Q: Which surface does the binder cover? The target is an S-Ena type endospore appendage protein from Bacillales: MKKKCKRKKNIECNRICHSKKRKRIKKCPRDSRTRKTLIKKLICIHRCVPINQKCDAATTQTYFYVASDSSEKNPSGTVTIINTSKSCTMQITITKSSSDHESVDVGPNSSFTAIVANLQSVKILCKGQSNNDFDCTGSMELDLHYILMF

The starting minibinder, 88 residues long, is: GDDPNVARILRPDGGNGLELRIQRLDPDDVRRLRIQAIRRPADPAAAATQPAEVREVETDFASVDEAVAYLDRLLAAIQAGAPFEELL

This is the structural model for those sequences.
């Protein structure tokens, strides 16, 4: 659903370039006739990423990462982790811009949702009740948005 | 730093990340763009040691309307999950 931006409604919308004397209310035409045009777009990404790793309390896997060389514009939105493991706990580390970190444990057959600003990475370490290499399984659902400006 | 002529979108793609990079070739002219679709491993250590897969186009649209329409179609394809091989 790409209609999230329609909240700006209203009475003024009915008066685009309208009056009895044809007074023009200047709205930026989408097709600007100038050579310099700012593009501003809202982009929504929804992805489900499978989680499958060893429950070894040692291996951290990265499921999302922004490698920004020339831009600090990280997406914002929600990260949902669903742990379908029978016995493994997922230690989720969410990194935001400026190396701000949050960690949370998600137990077996449980889920977690975070609302994040400026998401940089999502990393998962799986821990068991014993030091066995059980399968740590689940899914990560990302609902992210970018405001592209260029 | 932050380059106002460049925009990037990342989309997870299995064990990889898909980056769409949109760059103005002329800061005053949206009709001339360099657009890259880049596929890398999601893991940064692997991404640092493996060559990225790149698909690239440069545009020279006849009008701003054509440029905006192309961008809208490309961005819709990204949001719909179009595979890397079908982009650009």
């Amino acid at each position: 659903m790409k209609k999230k931006c329609k909240r700006k409604k209203n009475i003024e919308c009915n008066r685009i370039c309208h009056s009895k004397k044809r007074k023009r209310i200047k709205k930026c035409p989408r097709d600007s006739r100038t050579r310099k045009t700012l593009i501003k777009k809202l982009i929504c990404i929804h992805r489900c990423v499978p989680i499958n790793q060893k429950c070894d309390a040692a291996t951290t896997q990265t499921y999302f990462y922004v490698a920004s060389d020339s831009s600090e514009k990280n997406p914002s939105g929600t990260v949902t982790i669903i742990n379908t493991s029978k016995s493994c706990t997922m230690q989720i580390t969410i990194t935001k811009s400026s190396s701000d970190h949050e960690s949370v444990d998600v137990g077996p057959n449980s889920s977690f949702t975070a609302i994040v600003a400026n998401l940089q990475s999502v990393k998962i370490l799986c821990k068991g009740q014993s030091n066995n290499d059980f399968d740590c399984t689940g899914s990560m659902e990302l609902d992210l948005h970018y405001i592209l400006m260029f | 730093g932050d380059d106002p002529n460049v925009a990037r979108i990342l989309r997870p793609d299995g064990g990889n990340g898909l980056e769409l990079r949109i760059q103005r070739l002329d800061p005053d002219d949206v009709r001339r763009l360099r657009i890259q679709a880049i596929r890398r491993p999601a893991d940064p250590a692997a991404a640092a040691t493996q060559p990225a897969e790149v698909r690239e186009v440069e545009t020279d649209f006849a009008s701003v309307d054509e440029a905006v329409a192309y961008l809208d179609r490309l961005l819709a394809a990204i949001q719909a999950g179009a595979p890397f091989e079908e982009l650009l």

A: It covers a largely hydrophobic stretch of target strands, including I43, I45, F64, V66, Y146, L148 and F150, with the positively charged K41 and R47 alongside. All structures and binding effects here are computed estimates, untested by experiment. Each step mutates the binder and is compared with the baseline, the best design so far.

Q: In the binder's helix 2, V68 grazes target I39 and K41. What does V68E do?

A: It is predicted to improve binding and becomes the baseline. E68 rests against target I39. An acid may suit the lysine-rich surroundings, though no salt bridge appears at this stage.

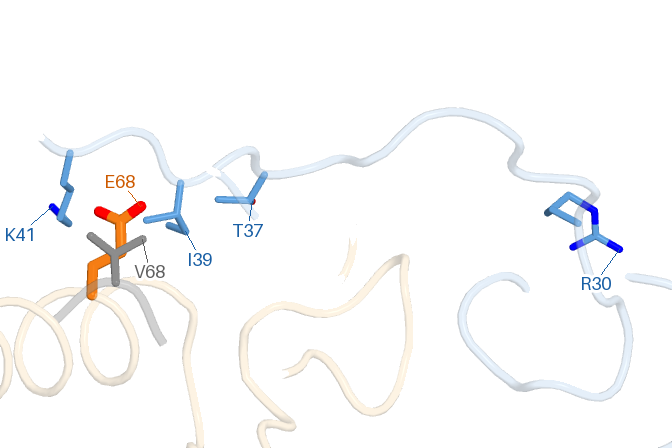
V68E near target I39 and K41, with the old side chain gray, the new one orange and target residues blue. Dashes in these pictures mark polar contacts in a single prediction; the text counts only contacts that most of the models share.

Q: Loop residue P4 brushes target M149 and F150, while R8 in strand 1 brushes Y146 and L148. What about P4E with R8W?

A: Predicted binding is much weaker. E4 gains a salt bridge to target K73 and W8 meets I45 and Y146, but the binder shifts, pulling its A7 off target L148 and F150 and its I9 off I43. That lost packing may be the cost; neither mutation can be blamed alone.

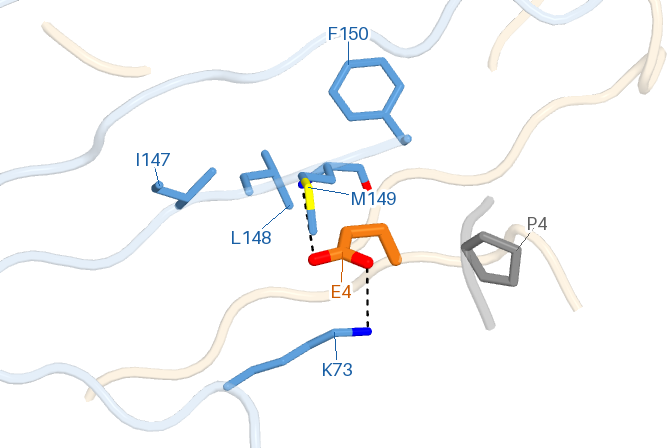
P4E near target K73, M149 and F150, with the old binder overlaid on the new pose.

Q: R11 in strand 1 lies against target I45 and the like-charged R47. How does R11W fare?

A: Predicted binding is about the same, so R11 stays. Tryptophan touches both residues, but the pose moves and the binder's D13 loses its salt bridge to target R47, perhaps offsetting any relief from repulsion.

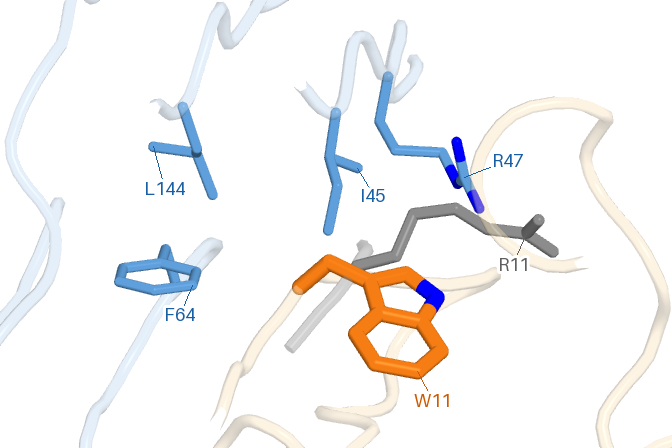
R11W beside target I45 and R47.

Q: And D2L, at a loop residue only just reaching target S70 and K73?

A: It is strongly disfavored by the calculation. Leucine contacts target S70, E72 and K73, but this polar patch probably suits a charged side chain better.

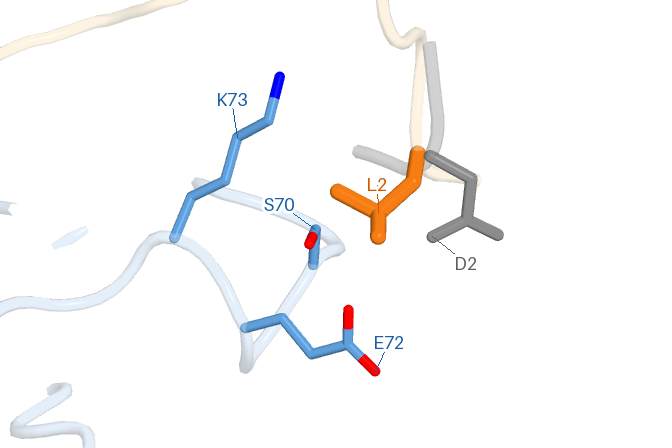
D2L near target S70, E72 and K73, with the old binder overlaid on the new pose.

Q: P44 in helix 1 sits against target T62 and Y65. What happens with P44S?

A: It is expected to hurt considerably. Serine keeps only a faint contact with target T62, and the binder moves. Proline's ring likely supplies both packing and rigidity.

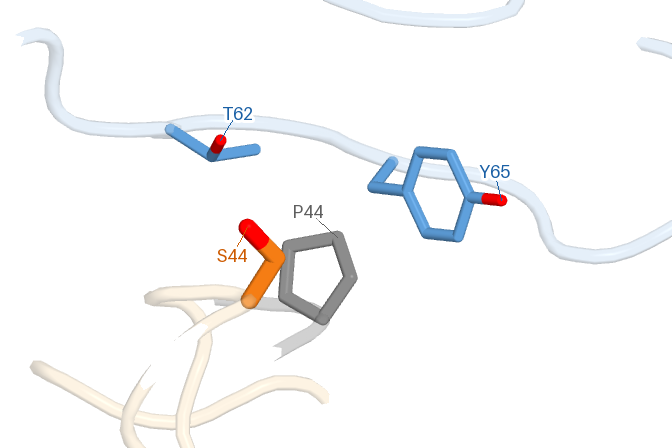
P44S beside target T62 and Y65.

Q: L10 in strand 1 touches target V66 and makes a backbone hydrogen bond to Y146. What comes of L10F?

A: Predicted binding is stronger, and F10 joins the baseline. It keeps that bond and spans target F64, V66 and A67. The broader hydrophobic contact seems to outweigh losing the bonds from binder P12 and D13 to target R47.

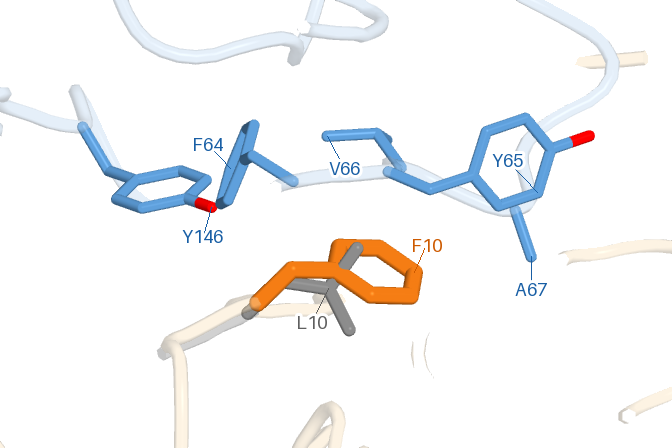
L10F among target F64, V66, A67 and Y146.

Q: What does P44A do to the proline's contact with target T62 and Y65?

A: The variant is less likely to bind, by the model. Alanine makes no lasting contact, again suggesting that a small side chain cannot replace the ring.

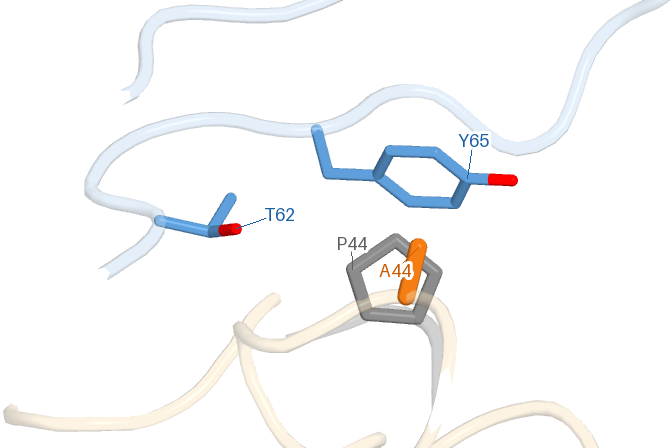
P44A near target T62 and Y65.

Q: R24 in strand 2 touches target K36 and F150 and hydrogen-bonds to the backbone of T37 and F150. L75 in helix 2 contacts target K41, I43 and L148. What about R24K with L75F?

A: The pair is predicted to improve binding and is carried forward. K24 retains the bond to target T37 and the packing against F150, while F75 adds F150 to leucine's partners. Binder D2 gains a salt bridge to target K73, and binder V30 a backbone bond to K36. Fuller hydrophobic packing may contribute, but the two mutations' shares are unknown.

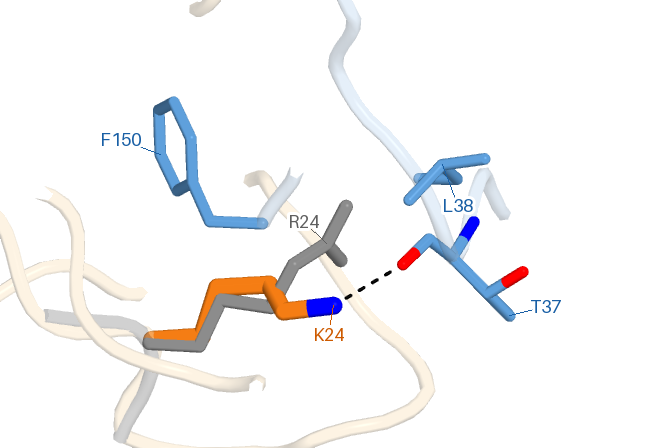
R24K near target T37, L38 and F150, with the old binder overlaid on the new pose.

Q: Q79 in helix 2 touches target I43 and C44, hydrogen-bonding to the latter's backbone. How does Q79F turn out?

A: Predicted binding is far weaker, and the model cannot place the binder reliably. Phenylalanine lacks the amide for that bond and may also be too bulky.

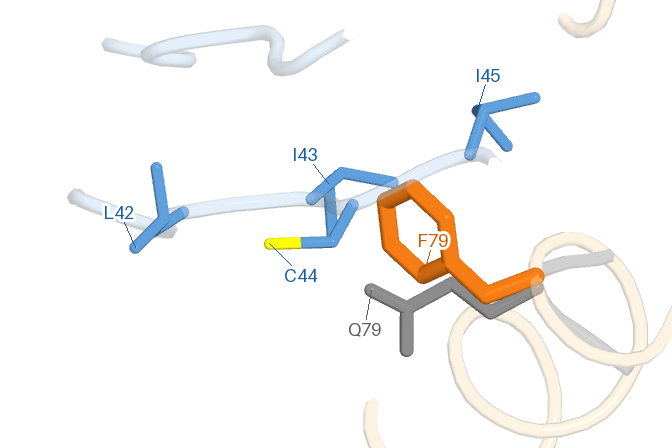
Q79F near target I43 and C44, with the variant overlaid on the earlier pose.

Q: E56 in strand 4 has no persistent target contact. What does E56D change?

A: The calculation is essentially indifferent, and E56 stays. Aspartate keeps the charge and likewise makes no stable contact.

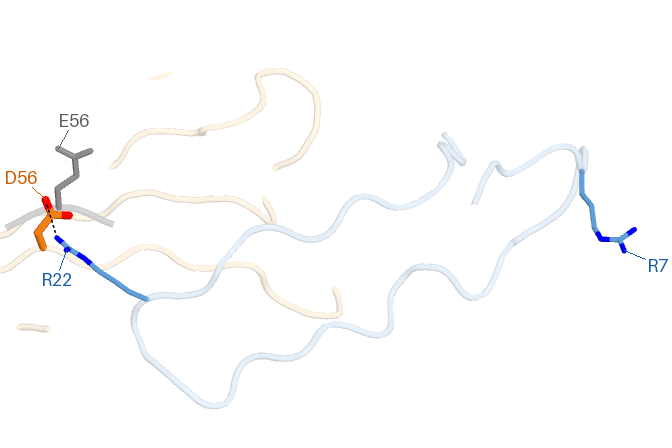
E56D, shown with target R7 and R22.

Q: Binder F75 lies across target K41, I43, L148 and F150. And F75W?

A: It is predicted to impair binding. Tryptophan touches the same residues, but the pose shifts, suggesting the larger ring fits less comfortably.

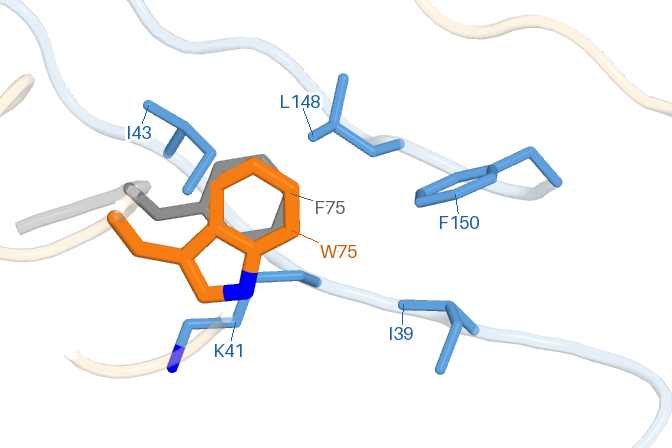
F75W among target K41, I43, L148 and F150.

Q: Binder F10 now covers target F64, V66, A67 and S68. What follows from F10R?

A: The calculation disfavors it. The backbone bond to target Y146 survives, but of those partners only V66 remains. A flexible, charged chain probably covers this mostly nonpolar patch poorly.

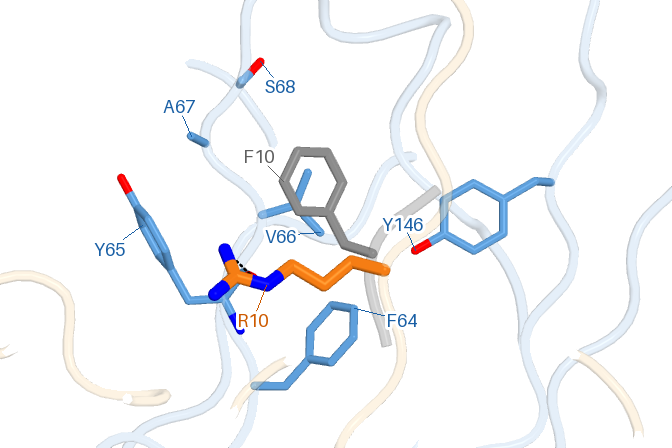
F10R near target F64, V66, A67 and Y146.

Q: By now binder E68 forms a salt bridge with target K36. What about E68P?

A: The design is far less likely to bind, by the model. The bridge disappears, the pose changes, and binder K24 and V30 lose their hydrogen bonds to target T37 and K36. Besides removing the charge, proline probably distorts helix 2.

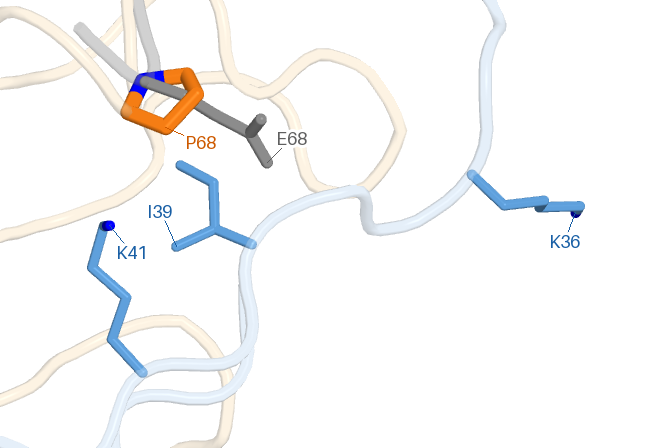
E68P near target K36, I39 and K41.

Q: Loop residue A42 skims target T62 and Y65. How does A42E do?

A: Predicted binding hardly changes, so A42 stays. Glutamate contacts target T62, Y63 and F64 and bonds to the F64 backbone, while binder F75 loses target F150. The gains and loss may cancel.

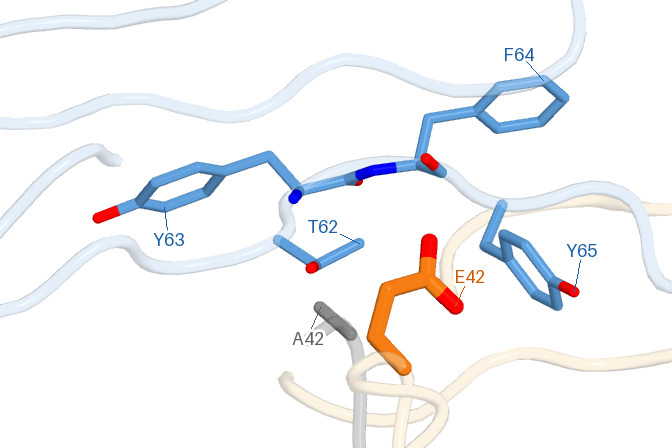
A42E beside target T62, Y63 and F64.

Q: E58 in strand 4 makes no regular contact, while F75 meets target K41, I43, L148 and F150. What of E58M with F75N?

A: Together they are expected to hurt badly. M58 makes no regular contact either. N75 bonds to the target's L42 backbone but retains only I43 as a packing partner. Losing the ring is the likelier cause, though this step cannot separate the two.

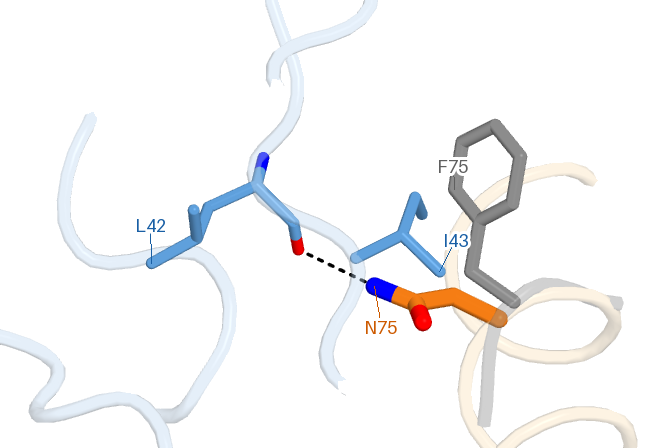
F75N near target L42 and I43, with the old binder overlaid on the new pose.

Q: V6 in strand 1 makes a backbone hydrogen bond to target K73. What does V6E bring?

A: It is predicted to make little difference, and V6 stays. E6 loses that bond and just brushes target M149 and F150; the contacts do not explain the tolerance.

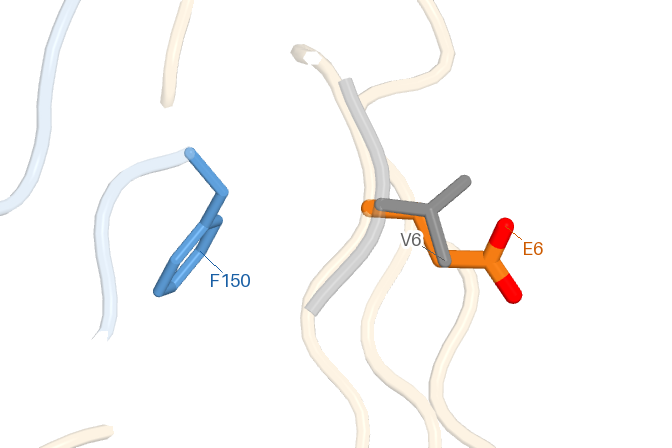
V6E near target F150.

Q: What happens when F75I replaces the ring against target K41, I43, L148 and F150?

A: Predicted binding is much weaker. Isoleucine keeps target K41 and I43 but misses L148 and F150, and the binder shifts. Hydrophobicity alone seems insufficient without the right reach and shape.

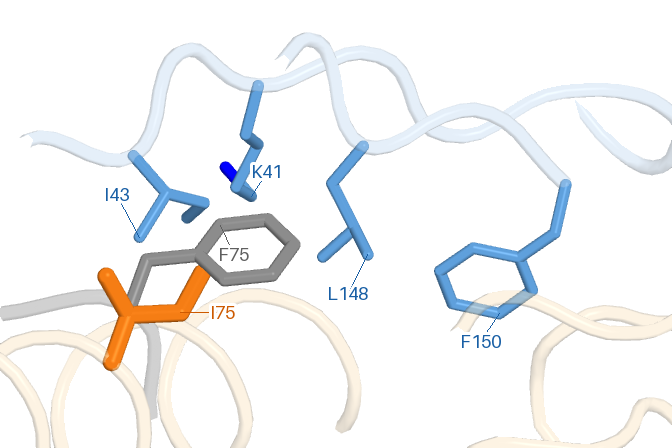
F75I among target K41, I43, L148 and F150.

Q: In strand 2, I22 and K24 both touch target F150, and K24 bonds to the T37 backbone. What about I22H with K24T?

A: The pair is heavily disfavored by the calculation, with no dependable pose. A more polar histidine and a shorter threonine may both loosen the hold on target F150, but either could be responsible.

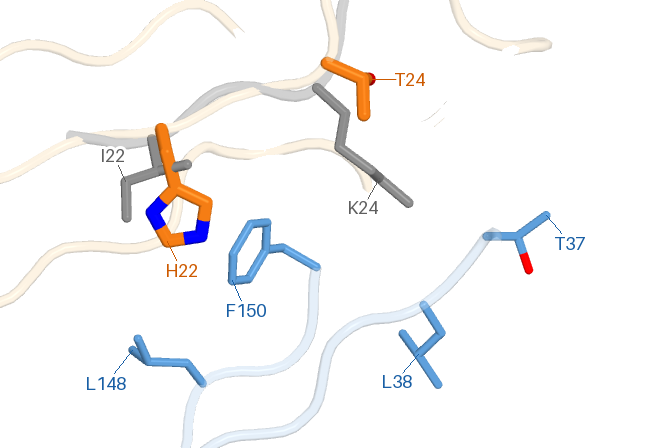
I22H and K24T near target T37 and F150, with the variant overlaid on the earlier pose.

Q: Which design comes out best overall?

A: The one carrying V68E, L10F, R24K and L75F. Its interface is confidently modeled, and its predicted binding is much stronger than the start's: GDDPNVARIFRPDGGNGLELRIQKLDPDDVRRLRIQAIRRPADPAAAATQPAEVREVETDFASVDEAEAYLDRLFAAIQAGAPFEELL

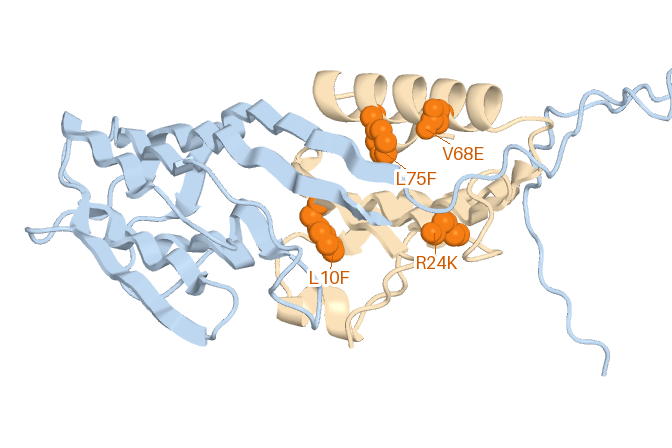
The final complex, with the target pale blue, the binder pale orange and the changed side chains as orange spheres.

Q: What does this target want from a binder?

A: The predictions favor hydrophobic packing with well-placed polar contacts around it. Phenylalanine suits binder position 10, over target F64 and V66, and position 75, over I43, L148 and F150. Binder A7, I9 and I22 extend that nonpolar cover, and proline is preferred at 44, against target Y65. Acids at binder positions 2, 68 and 72 pair with target K73, K36 and K41, while binder K24 and Q79 hydrogen-bond to the target's backbone.

The calculations argue against leucine at binder position 2, arginine at 10, serine or alanine at 44, proline at 68, tryptophan or isoleucine at 75, and phenylalanine at 79. Extra contacts alone are not expected to help, particularly when they displace existing packing.